# A nanobody against a NifU N-terminal domain, change by change

The target is the N-terminal domain of a NifU-type protein from Verrucomicrobiota, part of the NIF system for assembling iron–sulfur clusters. Proteins of this family act as scaffolds on which such clusters are built.

Target sequence: MTKDAYREILEFHAEHPQGSEPLEDHDCEGTYRSQKTGNHCSVRIKLADGAIERLSAEVKGSALARACASLMVSALVGVRMSEARKTALGVKSFLEAKDASDLPGELIVYRSILSFPERFDCALLAWRAFLESEGS

The binder is a nanobody, a single antibody domain that reaches its target mainly through three loops, CDR1, CDR2 and CDR3.

Starting nanobody sequence: EVQLVESGGGLVQTGDSLRLSCAASGSISRYSPMAWFRQAPGKQRELVARVFLEIATYYADFAKVRFTISRDTAKQTVYLQMSSLRPEDTAVYYCAVILKSRPYWGQGTQVTVSS

Backbone model:
Amino acid sequence: MTKDAYREILEFHAEHPQGSEPLEDHDCEGTYRSQKTGNHCSVRIKLADGAIERLSAEVKGSALARACASLMVSALVGVRMSEARKTALGVKSFLEAKDASDLPGELIVYRSILSFPERFDCALLAWRAFLESEGS
Amino acid sequence: EVQLVESGGGLVQTGDSLRLSCAASGSISRYSPMAWFRQAPGKQRELVARVFLEIATYYADFAKVRFTISRDTAKQTVYLQMSSLRPEDTAVYYCAVILKSRPYWGQGTQVTVSS
Repeated sequence: MTKDAYREILEFHAEHPQGSEPLEDHDCEGTYRSQKTGNHCSVRIKLADGAIERLSAEVKGSALARACASLMVSALVGVRMSEARKTALGVKSFLEAKDASDLPGELIVYRSILSFPERFDCALLAWRAFLESEGS
Repeated sequence: EVQLVESGGGLVQTGDSLRLSCAASGSISRYSPMAWFRQAPGKQRELVARVFLEIATYYADFAKVRFTISRDTAKQTVYLQMSSLRPEDTAVYYCAVILKSRPYWGQGTQVTVSS
């Protein structure tokens, strides 16, 4: 997969944000505000038998933050909550600790962000909000 | 509006292989993942596998060894190759496209594996 393909994937998510409308019915909610930028994300999760049935991520932030939130929604729908948390921790570790472990599916585009530490805050905004989620 | 039509289900014996197909009508972005889910009697629908583009796959643990998902984005078609089938694989298998915040389902195709 080429560098142009990674860019195209992020551009699709910026132009067609998945899960941008907050869920009306949810089982879990998490929020995160970046102290560095003031960017904010609110995540809502509807579960079915421990798997993510529906997921929203409402972002106030940059185009990159919105694209990465949309990518998260697309990647986690249908996944068991325990596996989704492992994935979220893996994305953080991939960027923050430069852990070379492969990320699943479309999350491979995070390789294109790895060389730009100034972008990490935006790229992780939704994942941090997801990791803050708890039952209502 | 997108419609998903599954085919290839049927009655097979333990140990058999089966290939499911799903064609989408209407326009789907190649960047929207497609997936297979299944629902056994009395159970919740569960993810079997998903594919992004034609190459990036995810499998549930029960499917990792025996099932292969693939996609032809030009034909807007996703496939599930199932091998070494067991009675516990008996379920309605649903094609899905992941859009907005959730999966959108086809009508499903029945797979029945006799002992």

The site on the target is mixed in character. One helix offers greasy I9 and F12 beside acidic E8. Strand residues R54 and L55 lie in another part of the site, and loops contribute Q18, G19, V77, G78 and G105. In the starting design, the binder's Y31 (CDR1) hydrogen-bonds to the target's E8 and rests against I9 and F12, while its R50 (CDR2) hydrogen-bonds to the backbone of S74, A75 and V77. CDR3 runs along Q18, G19 and L55. Each round below alters the working design, meaning the best one so far. The structures and the direction of every binding change are computer predictions, and no measurement has confirmed them.

Round 1. The changes are R30→K in CDR1 and P103→Y in CDR3, and together they are predicted to weaken binding, so the working design stays as it was. P103 sits against the target's V77, and Y103 covers both V77 and G78. K30 has no lasting contact, where R30 only grazed E8. Elsewhere, the binder's Y31 loses its hydrogen bond to E8 and its packing on I9, which may outweigh the wider contact of Y103. Some new hydrogen bonds also form, so the contacts explain the result only in part.

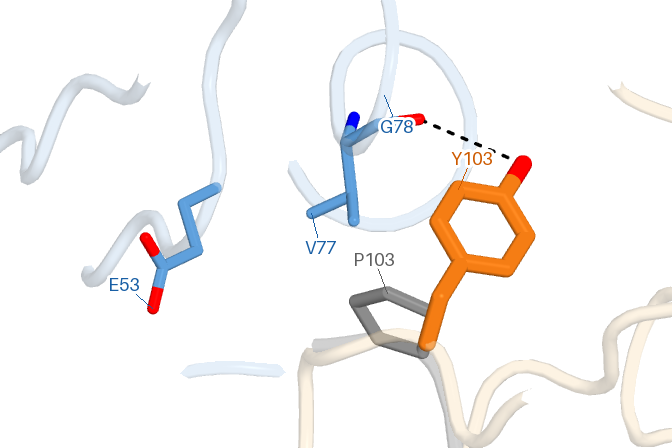
P103→Y on the binder, with the target's E53, V77 and G78; the old side chain is gray, the new one orange and the target's residues blue. Each close-up shows one of several predicted models, with close polar atoms joined by dashes; the text goes by what most predictions agree on, which may be fewer bonds.

Round 2. Y31→H (CDR1) and R50→Q (CDR2) are tried together, and the pair is predicted to impair binding greatly; neither is kept. Y31 touches the target's E8, I9 and F12, and R50 holds the backbone of S74, A75 and V77. The model cannot place the variant with confidence, so there are no new contacts to compare. Glutamine is shorter than arginine and uncharged, which probably makes it a poorer partner here, but the pair cannot be separated.

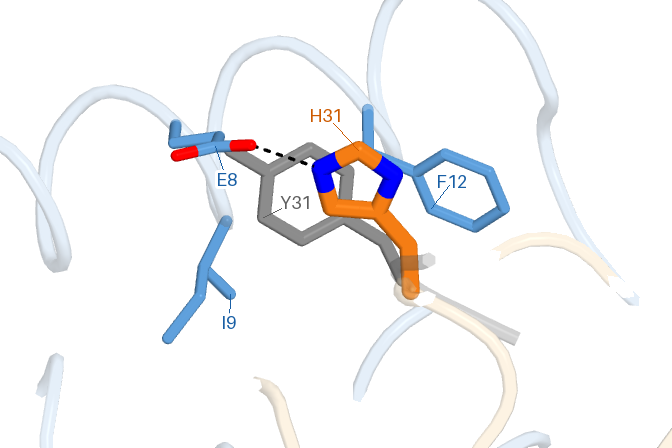
Y31→H on the binder, beside the target's E8, I9 and F12.

Round 3. With F52→K and A56→N, both in CDR2, binding is predicted to become far weaker, and the working design is unchanged. F52 packs on the target's I9 and E106, and A56 lies against G105. Again the variant has no trustworthy placement. Lysine's charge is likely a poor match for greasy I9, although it might have suited E106, and the share owed to N56 is unknown.

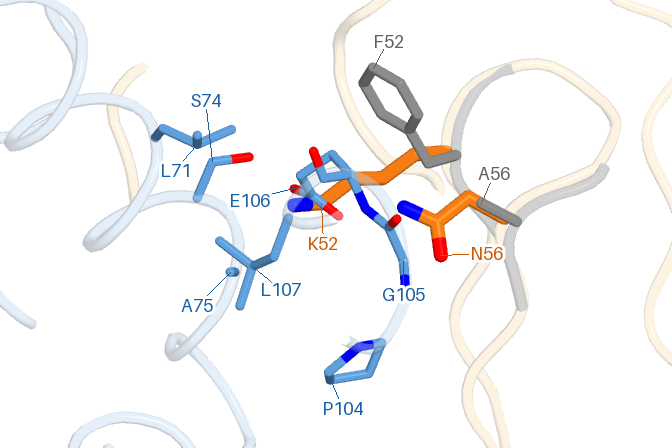
F52→K and A56→N laid onto the earlier design's pose, with the target's L71, S74, A75, P104, G105, E106 and L107.

Round 4. S32→N (CDR1) and Y58→A (CDR2) are predicted to strengthen binding, and both carry forward into the working design. Y58 only brushed the target's V79 and E83, whereas A58 settles against P104. N32 makes no lasting contact, much as S32 only skimmed F12. The binder's Q44, in the framework, gains a hydrogen bond to the backbone of D49, while L47 loses its packing on G78. The smaller alanine may simply fit better beside P104, but the two changes were not tested apart.

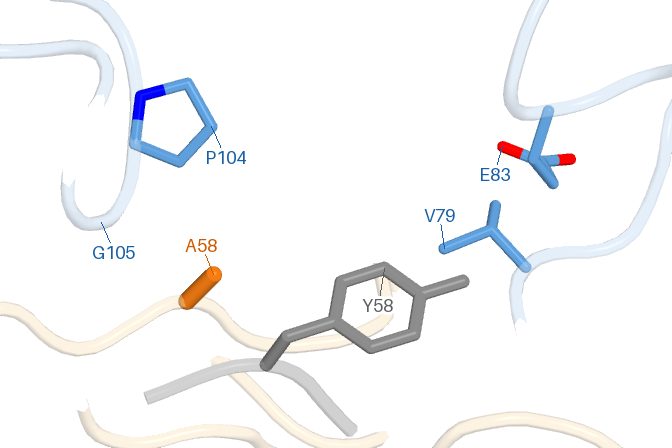
Y58→A on the binder, with the target's V79, E83, P104 and G105.

Round 5. Three changes come together: R50→Y and I55→N in CDR2, and R102→E in CDR3. The combination is predicted to impair binding severely and is dropped. R50 was hydrogen-bonded to the backbone of the target's S74, A75 and V77, I55 lightly touched M1 and A5, and R102 packed on R54 despite their matching positive charges. The variant's pose is too uncertain to read. E102 would place opposite charges together, so on charge alone it looks reasonable; the loss of R50 is a plausible cause, but not an isolated one.

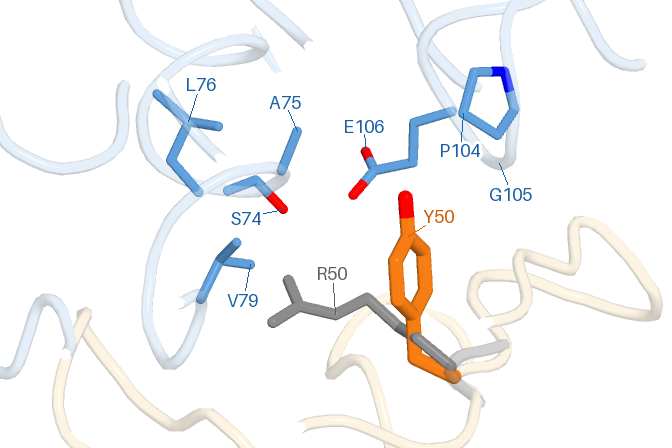
R50→Y laid onto the earlier design's pose, with the target's S74, A75, L76, V79, P104, G105 and E106.

Round 6. Here R50→E (CDR2) joins P103→R (CDR3), and binding is predicted to be far weaker, leaving the working design in place. R50 hydrogen-bonds to the backbone of S74, A75 and V77 on the target, and P103 packs on V77. No dependable pose emerges for the variant. Glutamate reverses the charge at position 50, and arginine puts a charge next to greasy V77; either could plausibly hurt.

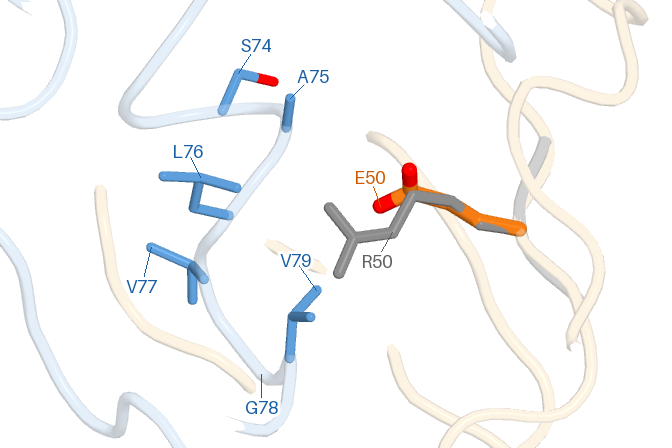
R50→E laid onto the earlier design's pose, with the target's S74, A75, L76, V77, G78 and V79.

Round 7. Two CDR3 neighbors change, L99→Q and K100→G, and the pair is predicted to improve binding, so both join the working design. Neither L99 nor K100 had a lasting contact in the working design. Now the backbone of G100 hydrogen-bonds to Q18 and pairs with the backbone of G19 on the target, while Q99 grazes Q18. The binder's S101 also gains a hydrogen bond to the backbone of L55, though Q44 loses its bond to D49. Glycine's flexibility may help the loop settle here.

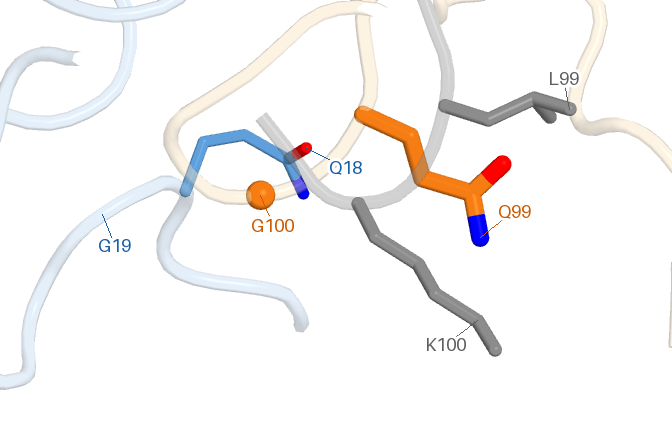
L99→Q and K100→G on the binder, with the target's Q18 and G19.

Round 8. I98→N and S101→G, both in CDR3, are predicted to leave binding about the same, and the working design is not replaced. N98 still packs on the target's V77 and adds hydrogen bonds to the backbone of S74 and V77. G101 keeps its backbone pairing with L55 but loses the bond made by serine's side chain. One reading is that the gain and the loss roughly cancel.

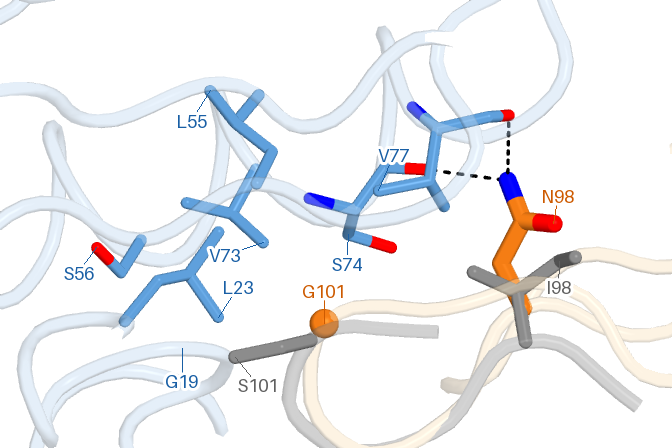
I98→N and S101→G on the binder, with the target's G19, L23, L55, S56, V73, S74 and V77.

Round 9. Y31→H in CDR1 is combined with F52→Y and A56→F in CDR2; the trio is predicted to strengthen binding and becomes part of the working design. H31 keeps the hydrogen bond to the target's E8 and the packing on E8, I9 and F12. Y52 still covers I9 and E106 and adds a hydrogen bond to H13. A56 touched only G105, while F56 reaches A5, Y6, I9, G105, E106 and I108. The larger greasy surface of F56 is a likely contributor, though no single change is isolated.

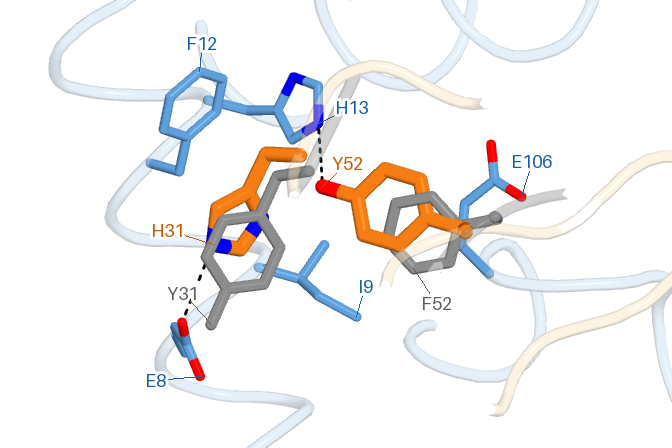
Y31→H and F52→Y on the binder, with the target's E8, I9, F12, H13 and E106.

Round 10. F56→A (CDR2) and G100→K (CDR3) return two positions to their starting residues, and binding is predicted to weaken; the working design stands. A56 retains only G105 from the broad patch F56 covered on the target. K100 keeps its backbone hydrogen bond to Q18, but nearby S101 loses its backbone pairing with L55. The lost greasy contact at position 56 probably matters, with some doubt because position 100 changed too.

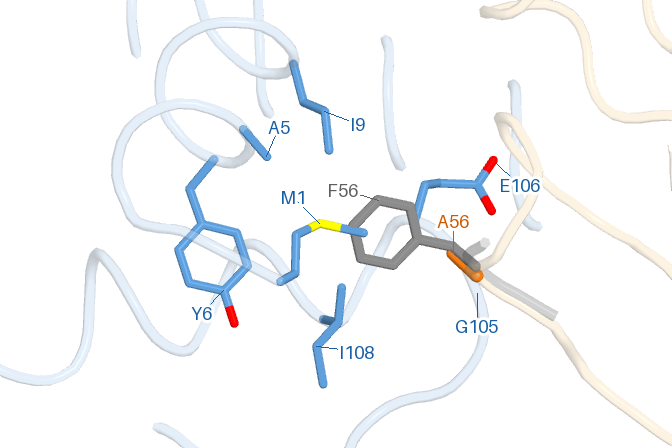
F56→A on the binder, with the target's M1, A5, Y6, I9, G105, E106 and I108.

Round 11. N32→L (CDR1), R50→N and F56→L (both CDR2) are predicted to weaken binding greatly, and none is kept. In the working design R50 forms a salt bridge with the target's E106 and bonds to the backbone of S74; N50 has no lasting contact. L56 still packs on G105, E106 and I108 and picks up M1, but it gives up A5, Y6 and I9. L32 gains F12. Losing the charged partner of E106 is a reasonable explanation, though not a proven one.

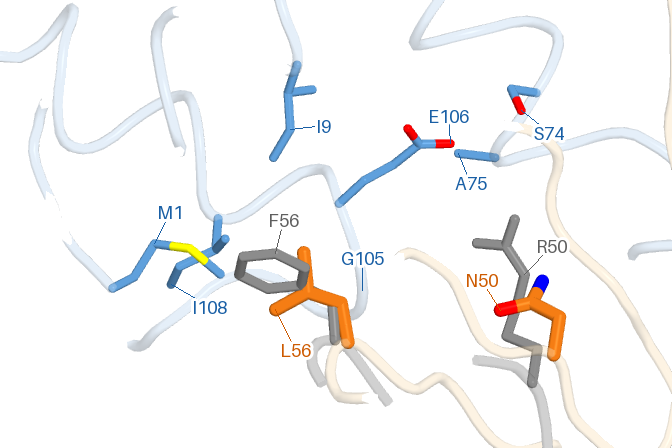
R50→N and F56→L on the binder, with the target's M1, I9, S74, A75, G105, E106 and I108.

Round 12. S29→I (CDR1) and F56→K (CDR2) together are predicted to impair binding by a wide margin, so the working design holds. S29 packs on the target's F12, and F56 spreads over A5, Y6, I9, G105, E106 and I108. The variant cannot be placed reliably. A charged lysine is likely ill suited to the greasy part of that patch, while the effect of I29 stays unknown.

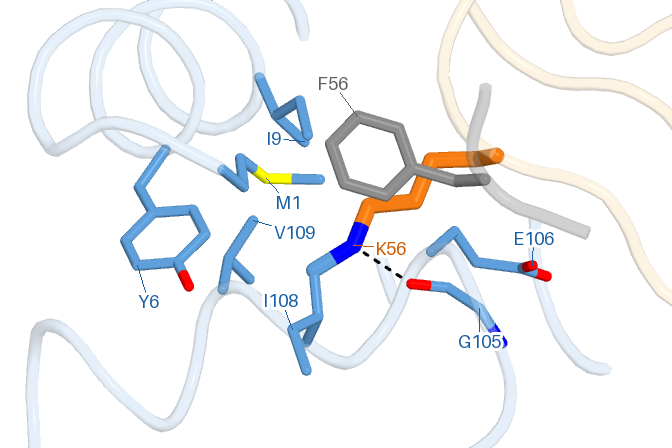
F56→K on the binder, with the target's M1, Y6, I9, G105, E106, I108 and V109.

Round 13. H31→W (CDR1), G100→R and R102→I (both CDR3) are predicted to make binding much weaker, and all three are set aside. W31 still packs on the target's E8, I9 and F12 but lacks the hydrogen bond to E8. R100 loses the backbone bond to Q18. I102 continues to pack on R54 and removes the clash of like charges, which evidently does not rescue the combination. The lost hydrogen bonds are the likelier cause.

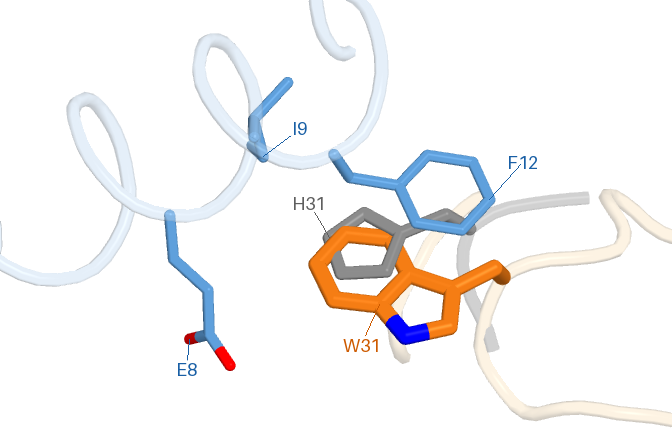
H31→W on the binder, with the target's E8, I9 and F12.

Round 14. For H31→V (CDR1) with R102→H (CDR3), binding is predicted to fall sharply, and the working design remains. V31 touches only F12 on the target, giving up E8 and I9 along with the hydrogen bond. H102 still packs on R54. Valine is small and nonpolar, so it probably cannot replace what H31 does.

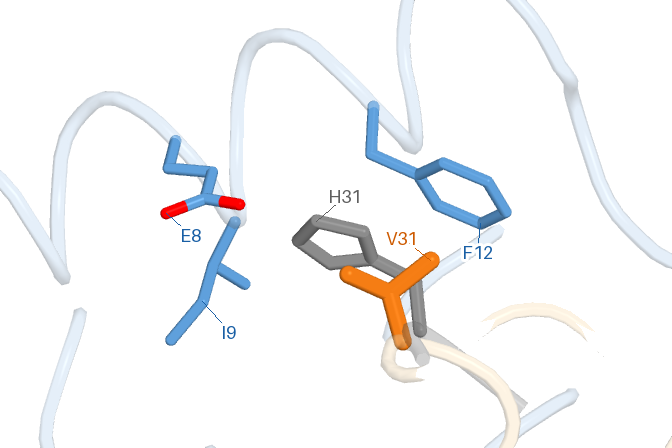
H31→V on the binder, with the target's E8, I9 and F12.

Round 15. R50→T (CDR2) and I98→Y (CDR3) are predicted to impair binding heavily, and neither is adopted. R50 bridges to the target's E106 and bonds to the backbone of S74; I98 packs on S74 and V77. The variant gets no reliable pose. Threonine is short and uncharged, so it probably cannot do arginine's work, but the larger Y98 may also contribute.

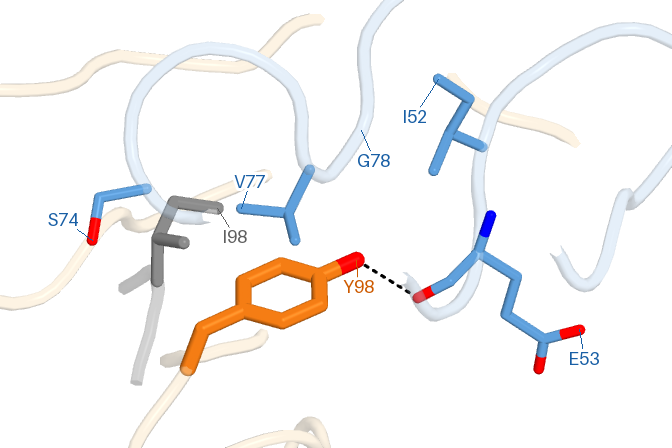
I98→Y on the binder, with the target's I52, E53, S74, V77 and G78.

The best design overall is the one from round 9. It carries Y31→H, S32→N, F52→Y, A56→F, Y58→A, L99→Q and K100→G, and it is predicted to bind far more strongly than the start.

Final nanobody sequence: EVQLVESGGGLVQTGDSLRLSCAASGSISRHNPMAWFRQAPGKQRELVARVYLEIFTAYADFAKVRFTISRDTAKQTVYLQMSSLRPEDTAVYYCAVIQGSRPYWGQGTQVTVSS

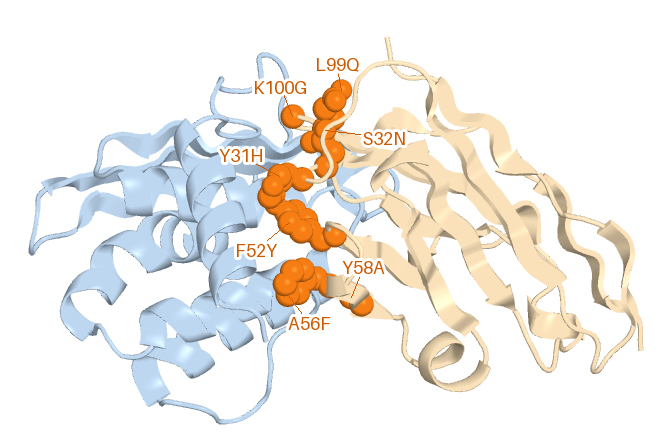
The whole final complex, with the target in pale blue, the binder in pale orange and the side chains that differ from the start as orange spheres.

What the predictions favor for this target is a greasy, aromatic contact framed by a few polar anchors. Position 56 does best with phenylalanine, which spreads over A5, Y6, I9 and I108; alanine, leucine and lysine there all came in weaker combinations. Position 52 favors an aromatic ring against I9, with tyrosine also reaching H13, and lysine is best avoided. Position 31 appears to want a ring that also hydrogen-bonds to E8, as tyrosine and histidine do; tryptophan and valine lost that bond. Position 50 favors arginine, for the backbone near S74 and for acidic E106. Five different replacements all fell in far weaker designs, though always with other changes alongside.

In CDR3, glycine at 100 suits the backbone contact with Q18, and position 101 should keep its backbone pairing with L55. Position 98 tolerates isoleucine or asparagine against V77, while tyrosine is doubtful. P103 and R102 are safest left alone, since no replacement appeared in a better design, but their own effects were never isolated. In short, the predictions favor keeping arginine at 50, keeping charge away from the greasy patch around I9, and filling that patch with aromatic side chains.